User: Which surface of the target, an EfeO-type cupredoxin-like domain-containing protein from a Thermoleophilaceae bacterium, does this nanobody cover?

Target: MPLQITGVITDRSVTISPDGFGAGPVVITIANETKDSHTLTLEGPRVSERVGPINPADTAAIQKTLPEGEYTVTTATANDEGDIDPGKIKVGPERESGSGELLLP

Starting nanobody: QVQLQESGGGLVEAGGSLRLSCLGSGLISRLFKMGWFRQAPGKEREFVASIAIKYGRTNYADSVKGRFTISRDNAKNTVYLQMSSLKPEDTAVYYCAGRAEGKPRVWGQGTQVTVSS

Modelled complex:
């Protein structure tokens, strides 16, 4: 039912795969590959979800229905914002029930 | 290029308030986040607050939550830090910072805030 999406926090950026898909329910599983604990925020036009802190080598998940729009995935440490570039997701028109179809640019 | 200029620092009594401003110029449309850091003498620079440019999500260091508010005026390309209930421990040089994808963080020159007891 929900589309399964993988996020990874690296020292350089948050990577998201797939980063384009249709609107509907998702589960985003985020792994922290850095040495610091991070709080991760998924933000879009009508969505603001926060998860964490995610400890080094650990994972967390966001379960949410995402309407059409553009989303950013940012991280922050408790006392240091860091230099990690955000992940970006483009969510298109509502997908059919099921796994959903990937939207490629 | 992005340039950031802080203003609004000064001397204030404990318990008082100040509002810092950070004016951005240049290619500011590339920034996805702006924020404030501070550095007291002999200490490392520490995060204070940030605001996401597109949707306005804010973050705060625990030491300032409930006392400081970051905000943005999109029309003026300015980010503000409203500081209230100031303590001597808040004494520092406050730096405005900006982040663009794939680029190092951009810093302003800093503005001194001194909180007397």
């Amino acid at each position: 039912m929900p589309l399964q999406i993988t996020g990874v926090i690296t020292d350089r950026s948050v990577t998201i795969s797939p980063d384009g898909f249709g609107a509907g329910p998702v589960v985003i599983t985020i792994a922290n590959e850095t040495k610091d604990s991070h709080t991760l925020t998924l933000e879009g036009p009508r969505v603001s979800e926060r998860v964490g802190p995610i400890n080094p080598a650990d994972t967390a998940a966001i379960q949410k229905t995402l309407p059409e729009g553009e989303y950013t995935v940012t991280t922050a440490t408790a006392n240091d914002e860091g230099d990690i570039d955000p992940g970006k997701i483009k969510v298109g028109p509502e997908r059919e029930s099921g796994s959903g179809e990937l939207l490629l640019p | 290029q992005v340039q950031l200029q802080e203003s609004g620092g000064g001397l204030v009594e404990a318990g008082g308030s100040l509002r810092l401003s950070c004016l951005g110029s240049g290619l500011i449309s590339r920034l996805f986040k702006m924020g404030w850091f501070r550095q007291a003498p002999g200490k490392e620079r520490e995060f204070v607050a940030s605001i996401a440019i597109k949707y306005g999500r804010t973050n705060y260091a625990d030491s300032v939550k409930g006392r400081f508010t970051i905000s943005r005026d999109n029309a003026k390309n300015t980010v503000y830090l409203q500081m209230s209930s100031l303590k001597p421990e808040d004494t520092a040089v406050y730096y405005c910072a900006g982040r663009a994808e794939g680029k190092p963080r951009v810093w302003g020159q800093g503005t001194q805030v001194t909180v007397s007891s």

Expert: It covers a patch of strands and the loops beside them, including an acidic stretch with target D80, E81, D83 and D85. Numbering runs sequentially along each chain, without an antibody scheme. All structures and changes in binding here are computed by a model that judges predicted interfaces, and none is measured. Each step alters the template, meaning the best design so far.

User: What does the swap R57T in CDR2 do?

Expert: Predicted binding is stronger, and T57 enters the template. The arginine touches target T41 and E43 and hydrogen-bonds to S48, but its positive charge lies near target R50. Threonine keeps the backbone hydrogen bond to E43 and adds another through its hydroxyl. That bond and relief from charge repulsion probably outweigh the lost reach.

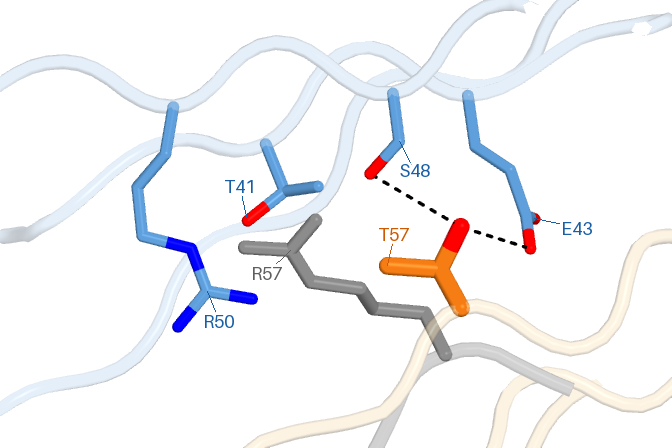
R57T is shown with the old side chain gray, the new one orange, and target T41, E43, S48 and R50 blue. Throughout, dashed lines are the polar contacts of just the one model drawn; the text goes by what most predictions agree on, which may be fewer bonds.

User: And Y55H, in the same loop?

Expert: The modelled interface deteriorates sharply, so Y55 stays. Tyrosine lies against target E43, G44 and P45 and hydrogen-bonds to the E70 backbone. The histidine variant cannot be placed reliably, though its smaller ring plausibly fails to span those contacts.

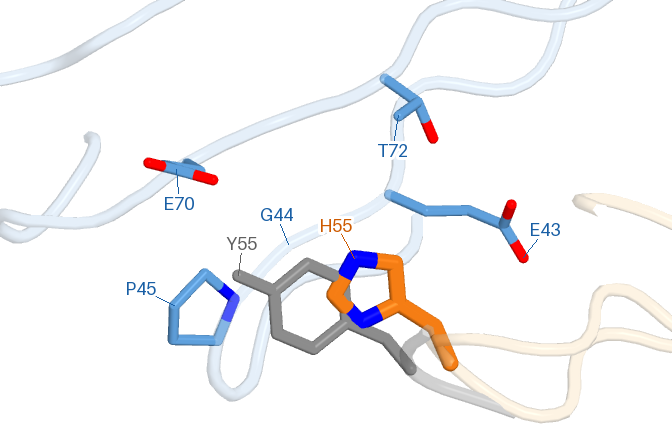
Y55H is shown with target E43, G44, P45 and E70.

User: How does Y55D fare?

Expert: It is predicted to weaken binding greatly and is dropped. Its contacts are uncertain, but aspartate would remove the ring covering target G44 and P45 and bring a negative charge near E43 and E70, which may repel it.

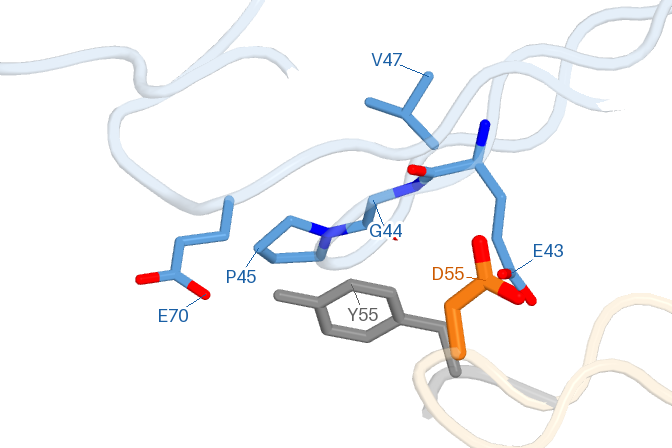
Y55D is laid onto the earlier design's pose beside target E43, G44, P45 and E70.

User: What about G102Y in CDR3?

Expert: Predicted binding is weaker, and the template keeps G102, whose backbone hydrogen-bonds to target D85. No dependable arrangement emerges for the variant. Glycine allows backbone shapes that other residues resist, so tyrosine may distort the loop or simply lack room.

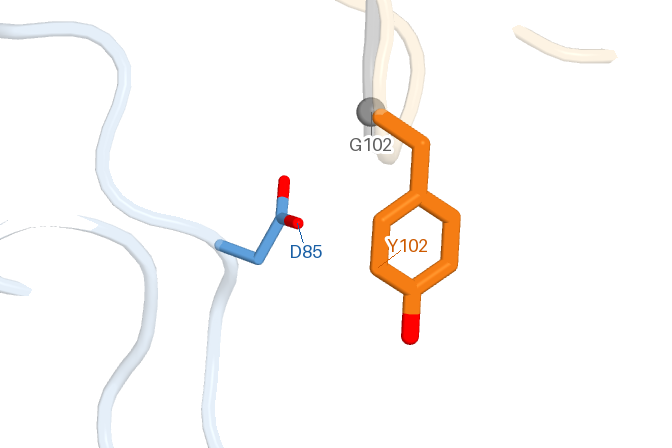
G102Y appears beside target D85.

User: What happens with S50G in CDR2?

Expert: Predicted binding is essentially unchanged, so binder S50 stays. Its hydrogen bond to target E81 gives way to a faint contact, while binder K33 gains a contact with target T74. Either these changes offset each other or the serine's bond contributes little.

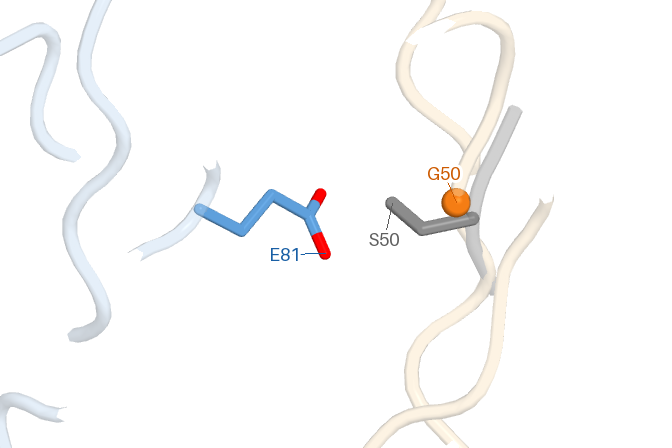
S50G is drawn with target E81.

User: What if the step is Y55N?

Expert: Predicted binding is much weaker, and the swap is discarded. The variant's position is unresolved. Asparagine is neutral and can form hydrogen bonds, but it is probably too short to cover target G44 and P45 and reach the E70 backbone as tyrosine does. Charge alone therefore cannot explain this position's preferences.

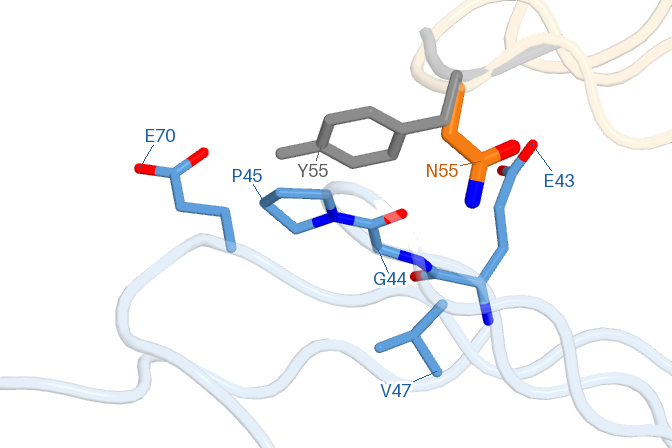
Y55N is overlaid on the earlier design's pose with target E43, G44, P45 and E70.

User: And a hydrophobic residue there, Y55L?

Expert: The modelled interface again deteriorates badly, leaving Y55 in place. There is no trustworthy geometry for this variant, but leucine has neither a flat ring to lay over target G44 and P45 nor a hydroxyl for E70. Hydrophobicity by itself appears insufficient.

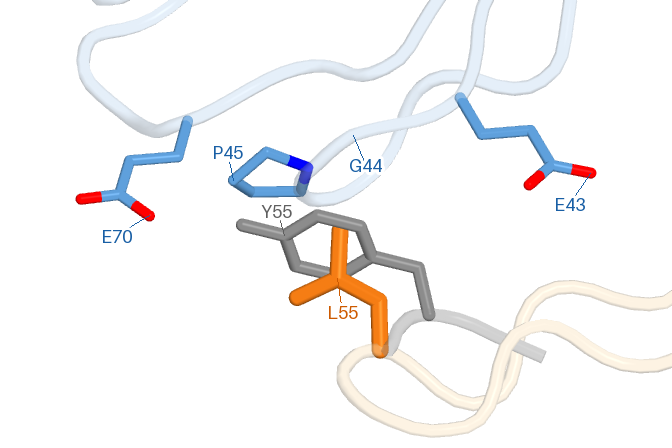
Y55L appears with target E43, G44, P45 and E70.

User: What does F32V do in CDR1?

Expert: This swap is predicted to weaken binding severely, so F32 is retained. Its ring rests on target P86, a commonly favorable pairing of aromatic and proline rings. Valine may be too short to reach, although the prediction leaves its contacts unsettled.

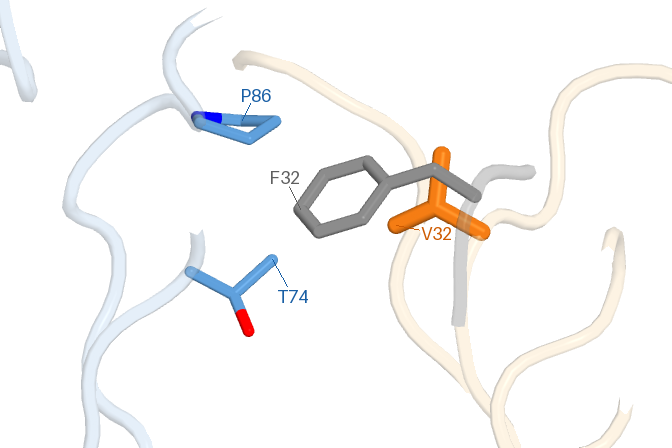
F32V is shown beside target T74 and P86.

User: How about G56I in CDR2?

Expert: The modelled interface deteriorates, and G56 stays. The glycine backbone hydrogen-bonds to target E43, whereas the isoleucine variant has no reliable placement. A bulky, branched side chain could disfavor the loop shape that presents this bond.

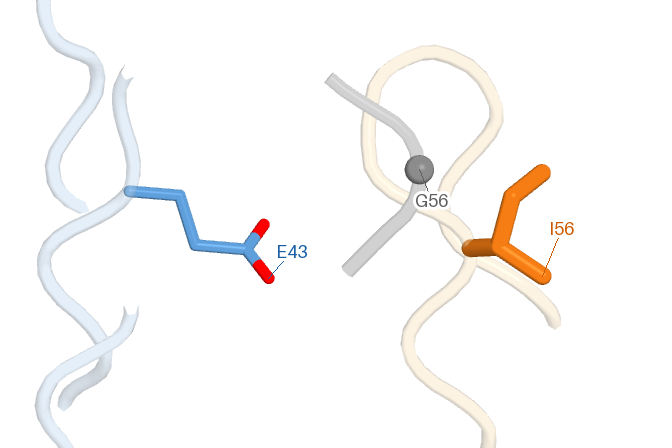
G56I is drawn next to target E43.

User: What comes of A52L, also in CDR2?

Expert: Predicted binding is much stronger, and L52 joins T57 in the template. Alanine only grazes target E43, while leucine settles against both E43 and T74. It probably fills spare space between the glutamate's carbon chain and the threonine's methyl group. Even polar residues offer nonpolar surface for packing.

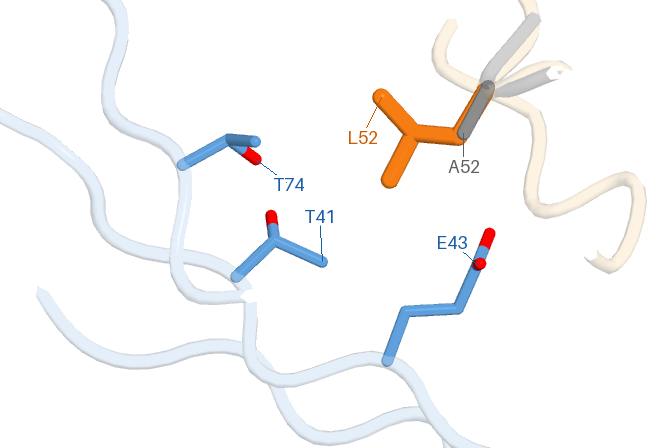
A52L is shown with target T41, E43 and T74.

User: On that template, what does Y55M do?

Expert: It is predicted to weaken binding and is not kept. Methionine still touches target E43 and G44, but loses tyrosine's contact with P45 and its hydrogen bonds to E43 and E70. Elsewhere, binder K33 and F47 move from target E81 to D80, with F47 also meeting N79. A flexible chain seems to replace only part of what tyrosine supplies.

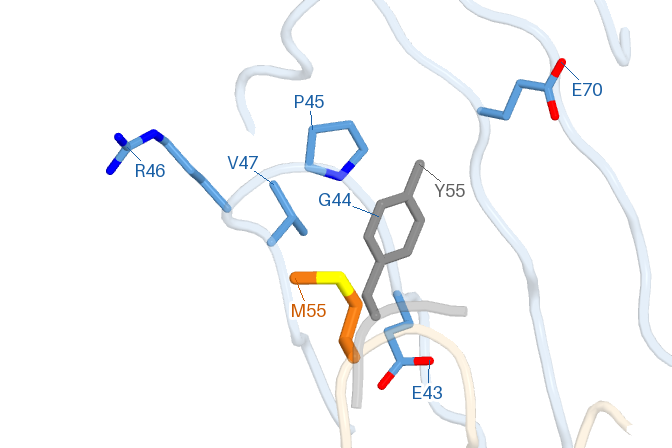
Y55M appears among target E43, G44, P45 and E70.

User: And N59L, at the end of CDR2?

Expert: The modelled interface holds about level, so N59 remains. The swap trades a hydrogen bond to target E81 for contact with target R50. Binder K33 moves its salt bridge from E81 to D80, binder F47 leaves E81 for N79, and binder F37 meets D80. The gains and losses apparently balance.

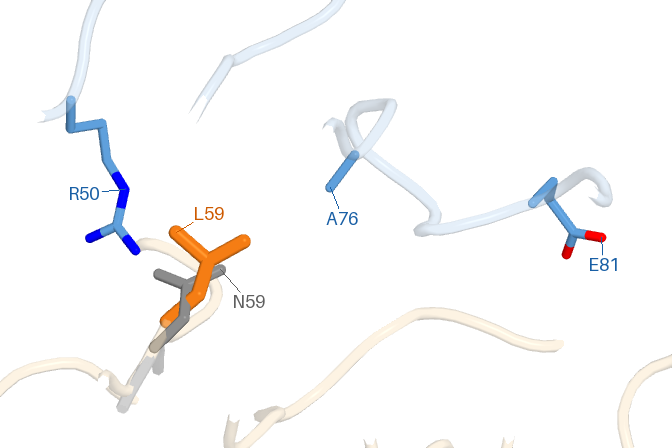
N59L is drawn with target R50, A76 and E81.

User: How does F32L fare in CDR1?

Expert: Predicted binding is about the same, and the template keeps F32. Leucine preserves the contact with target P86 and adds T74, perhaps because it reaches farther than valine. Binder K33 again switches from target E81 to D80, and the backbones of binder R45 and F47 hydrogen-bond to target N79.

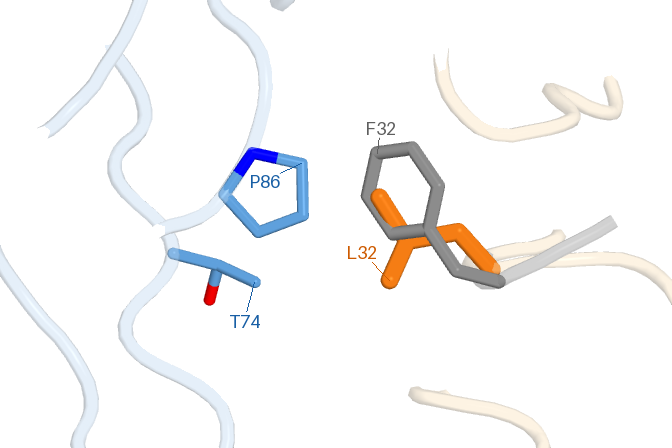
F32L is shown with target T74 and P86.

User: What about R99F in CDR3?

Expert: The modelled interface improves greatly, and F99 is carried forward with L52 and T57. Arginine forms a salt bridge with target D85 and a hydrogen bond to the G82 backbone, while phenylalanine merely brushes D80 and D83. Binder K33 and F47 let go of target E81, K33 pairs with D80, binder F37 meets D80, and the backbone of binder R45 bonds to target N79.

Phenylalanine may help the acidic loop settle against the framework. However, similar shifts accompany steps with no predicted gain, so the contacts do not fully explain this result.

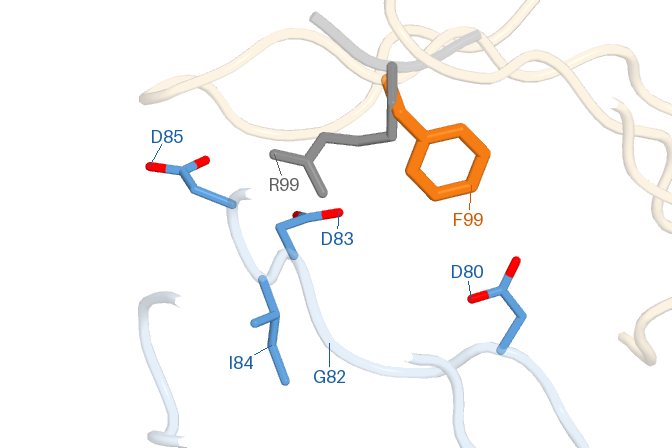
R99F appears beside target D80, G82, D83 and D85.

User: What does the isomer swap L52I do?

Expert: Predicted binding becomes far weaker, so L52 stays. Isoleucine keeps leucine's contact with target T74 but loses E43. The backbone hydrogen bonds from binder G56 and T57 to E43 also disappear, as does that from binder R45 to target N79. Branching closer to the backbone may push CDR2 out of alignment.

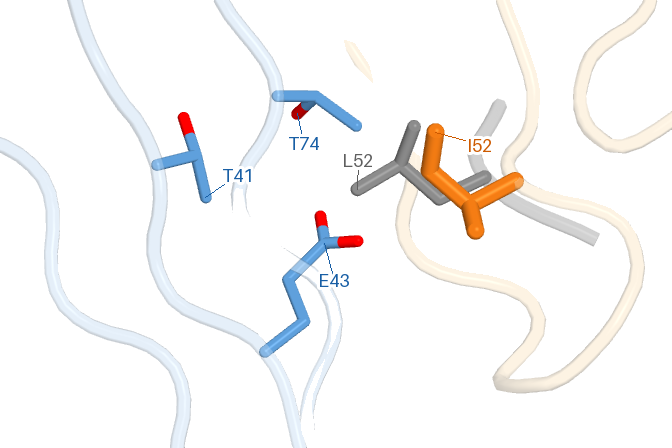
L52I is drawn with target T41, E43 and T74.

User: And L52P?

Expert: It is predicted to weaken binding drastically and is set aside. The variant cannot be positioned with confidence. Proline lacks leucine's reach toward target E43 and T74, and its constrained backbone may also reshape CDR2.

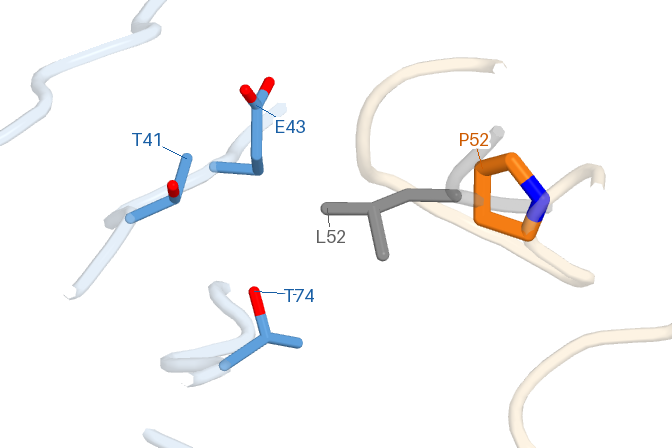
L52P is shown near target T41, E43 and T74.

User: What does F32L do now that the template carries F99?

Expert: This time the modelled interface deteriorates sharply, and F32 is kept. Both side chains touch target T74 and P86, so the differences lie elsewhere. Binder L52 loses T74, and binder Y55 and R105 lose hydrogen bonds to the target backbone at E70 and G82. New contacts from binder E101 to target D85 and binder R105 to target D83 apparently fail to compensate. The ring may matter more for seating the loops in this template, so a swap tolerated in one background can be costly in another.

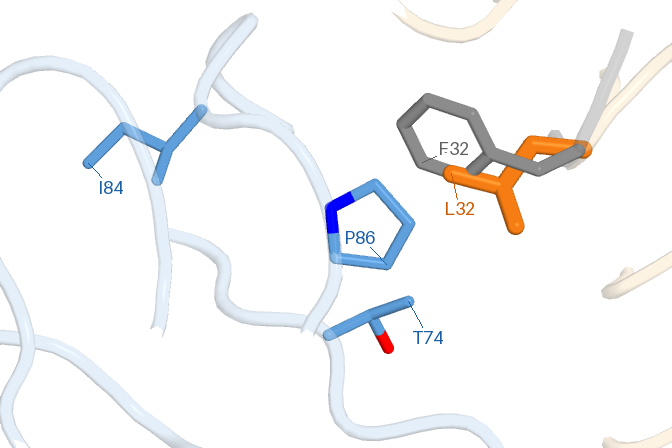
F32L appears with target T74, I84 and P86.

User: How does a charged residue fare in L52R?

Expert: Predicted binding is much weaker, and the template is unchanged. Arginine still touches target E43, replaces leucine's packing against T74 with a hydrogen bond, and forms a salt bridge with E81. But binder K33 returns from target D80 to E81, and binder R45 and F47 lose their backbone bonds to target N79. The added charge may draw the acidic loop away from the framework while giving up a snug nonpolar fit.

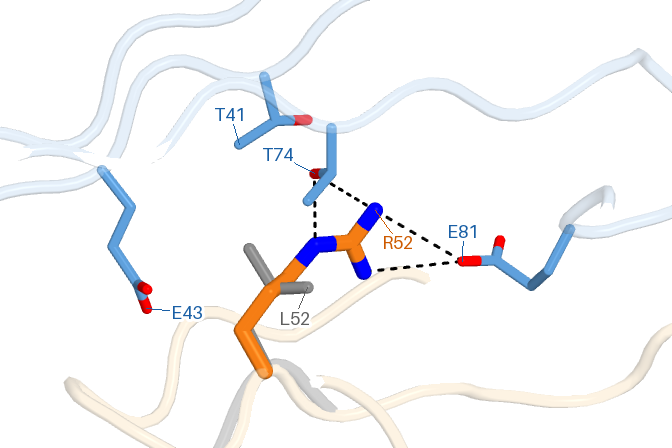
L52R is drawn with target T41, E43, T74 and E81.

User: Which design comes out best overall?

Expert: The one carrying A52L, R57T and R99F. Its predicted binding is much stronger than the starting nanobody's, and its interface is modelled with confidence.

Final nanobody: QVQLQESGGGLVEAGGSLRLSCLGSGLISRLFKMGWFRQAPGKEREFVASILIKYGTTNYADSVKGRFTISRDNAKNTVYLQMSSLKPEDTAVYYCAGFAEGKPRVWGQGTQVTVSS

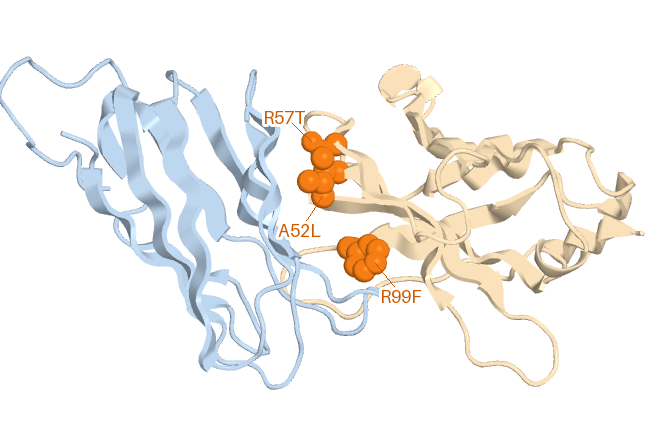
The whole final complex shows the target in pale blue and the binder in pale orange, with the side chains from A52L, R57T and R99F as orange spheres.

User: What does this target want from a binder?

Expert: The predictions favor a CDR2 fitted closely around target E43. That means leucine at binder position 52 to span E43 and T74, tyrosine at 55 to cover G44 and P45 and reach the E70 backbone, glycine at 56, and a small, neutral hydrogen-bonding residue such as threonine at 57. Binder F32 supplies an aromatic ring against target T74 and P86.

Along the acidic loop, they favor positive charge in particular places, with binder K33 at target D80 and binder R105 at target D83, but phenylalanine over arginine at 99. Framework F37, R45 and F47 hold target N79 and D80, and binder G102 offers its backbone to target D85. Binder K54 and E101 add salt bridges to target E70 and K88, though no swap tests them.

They argue against replacing binder Y55, shrinking F32, adding bulk at G56 or G102, putting isoleucine, proline or arginine at 52, and placing positive charge beside target R50.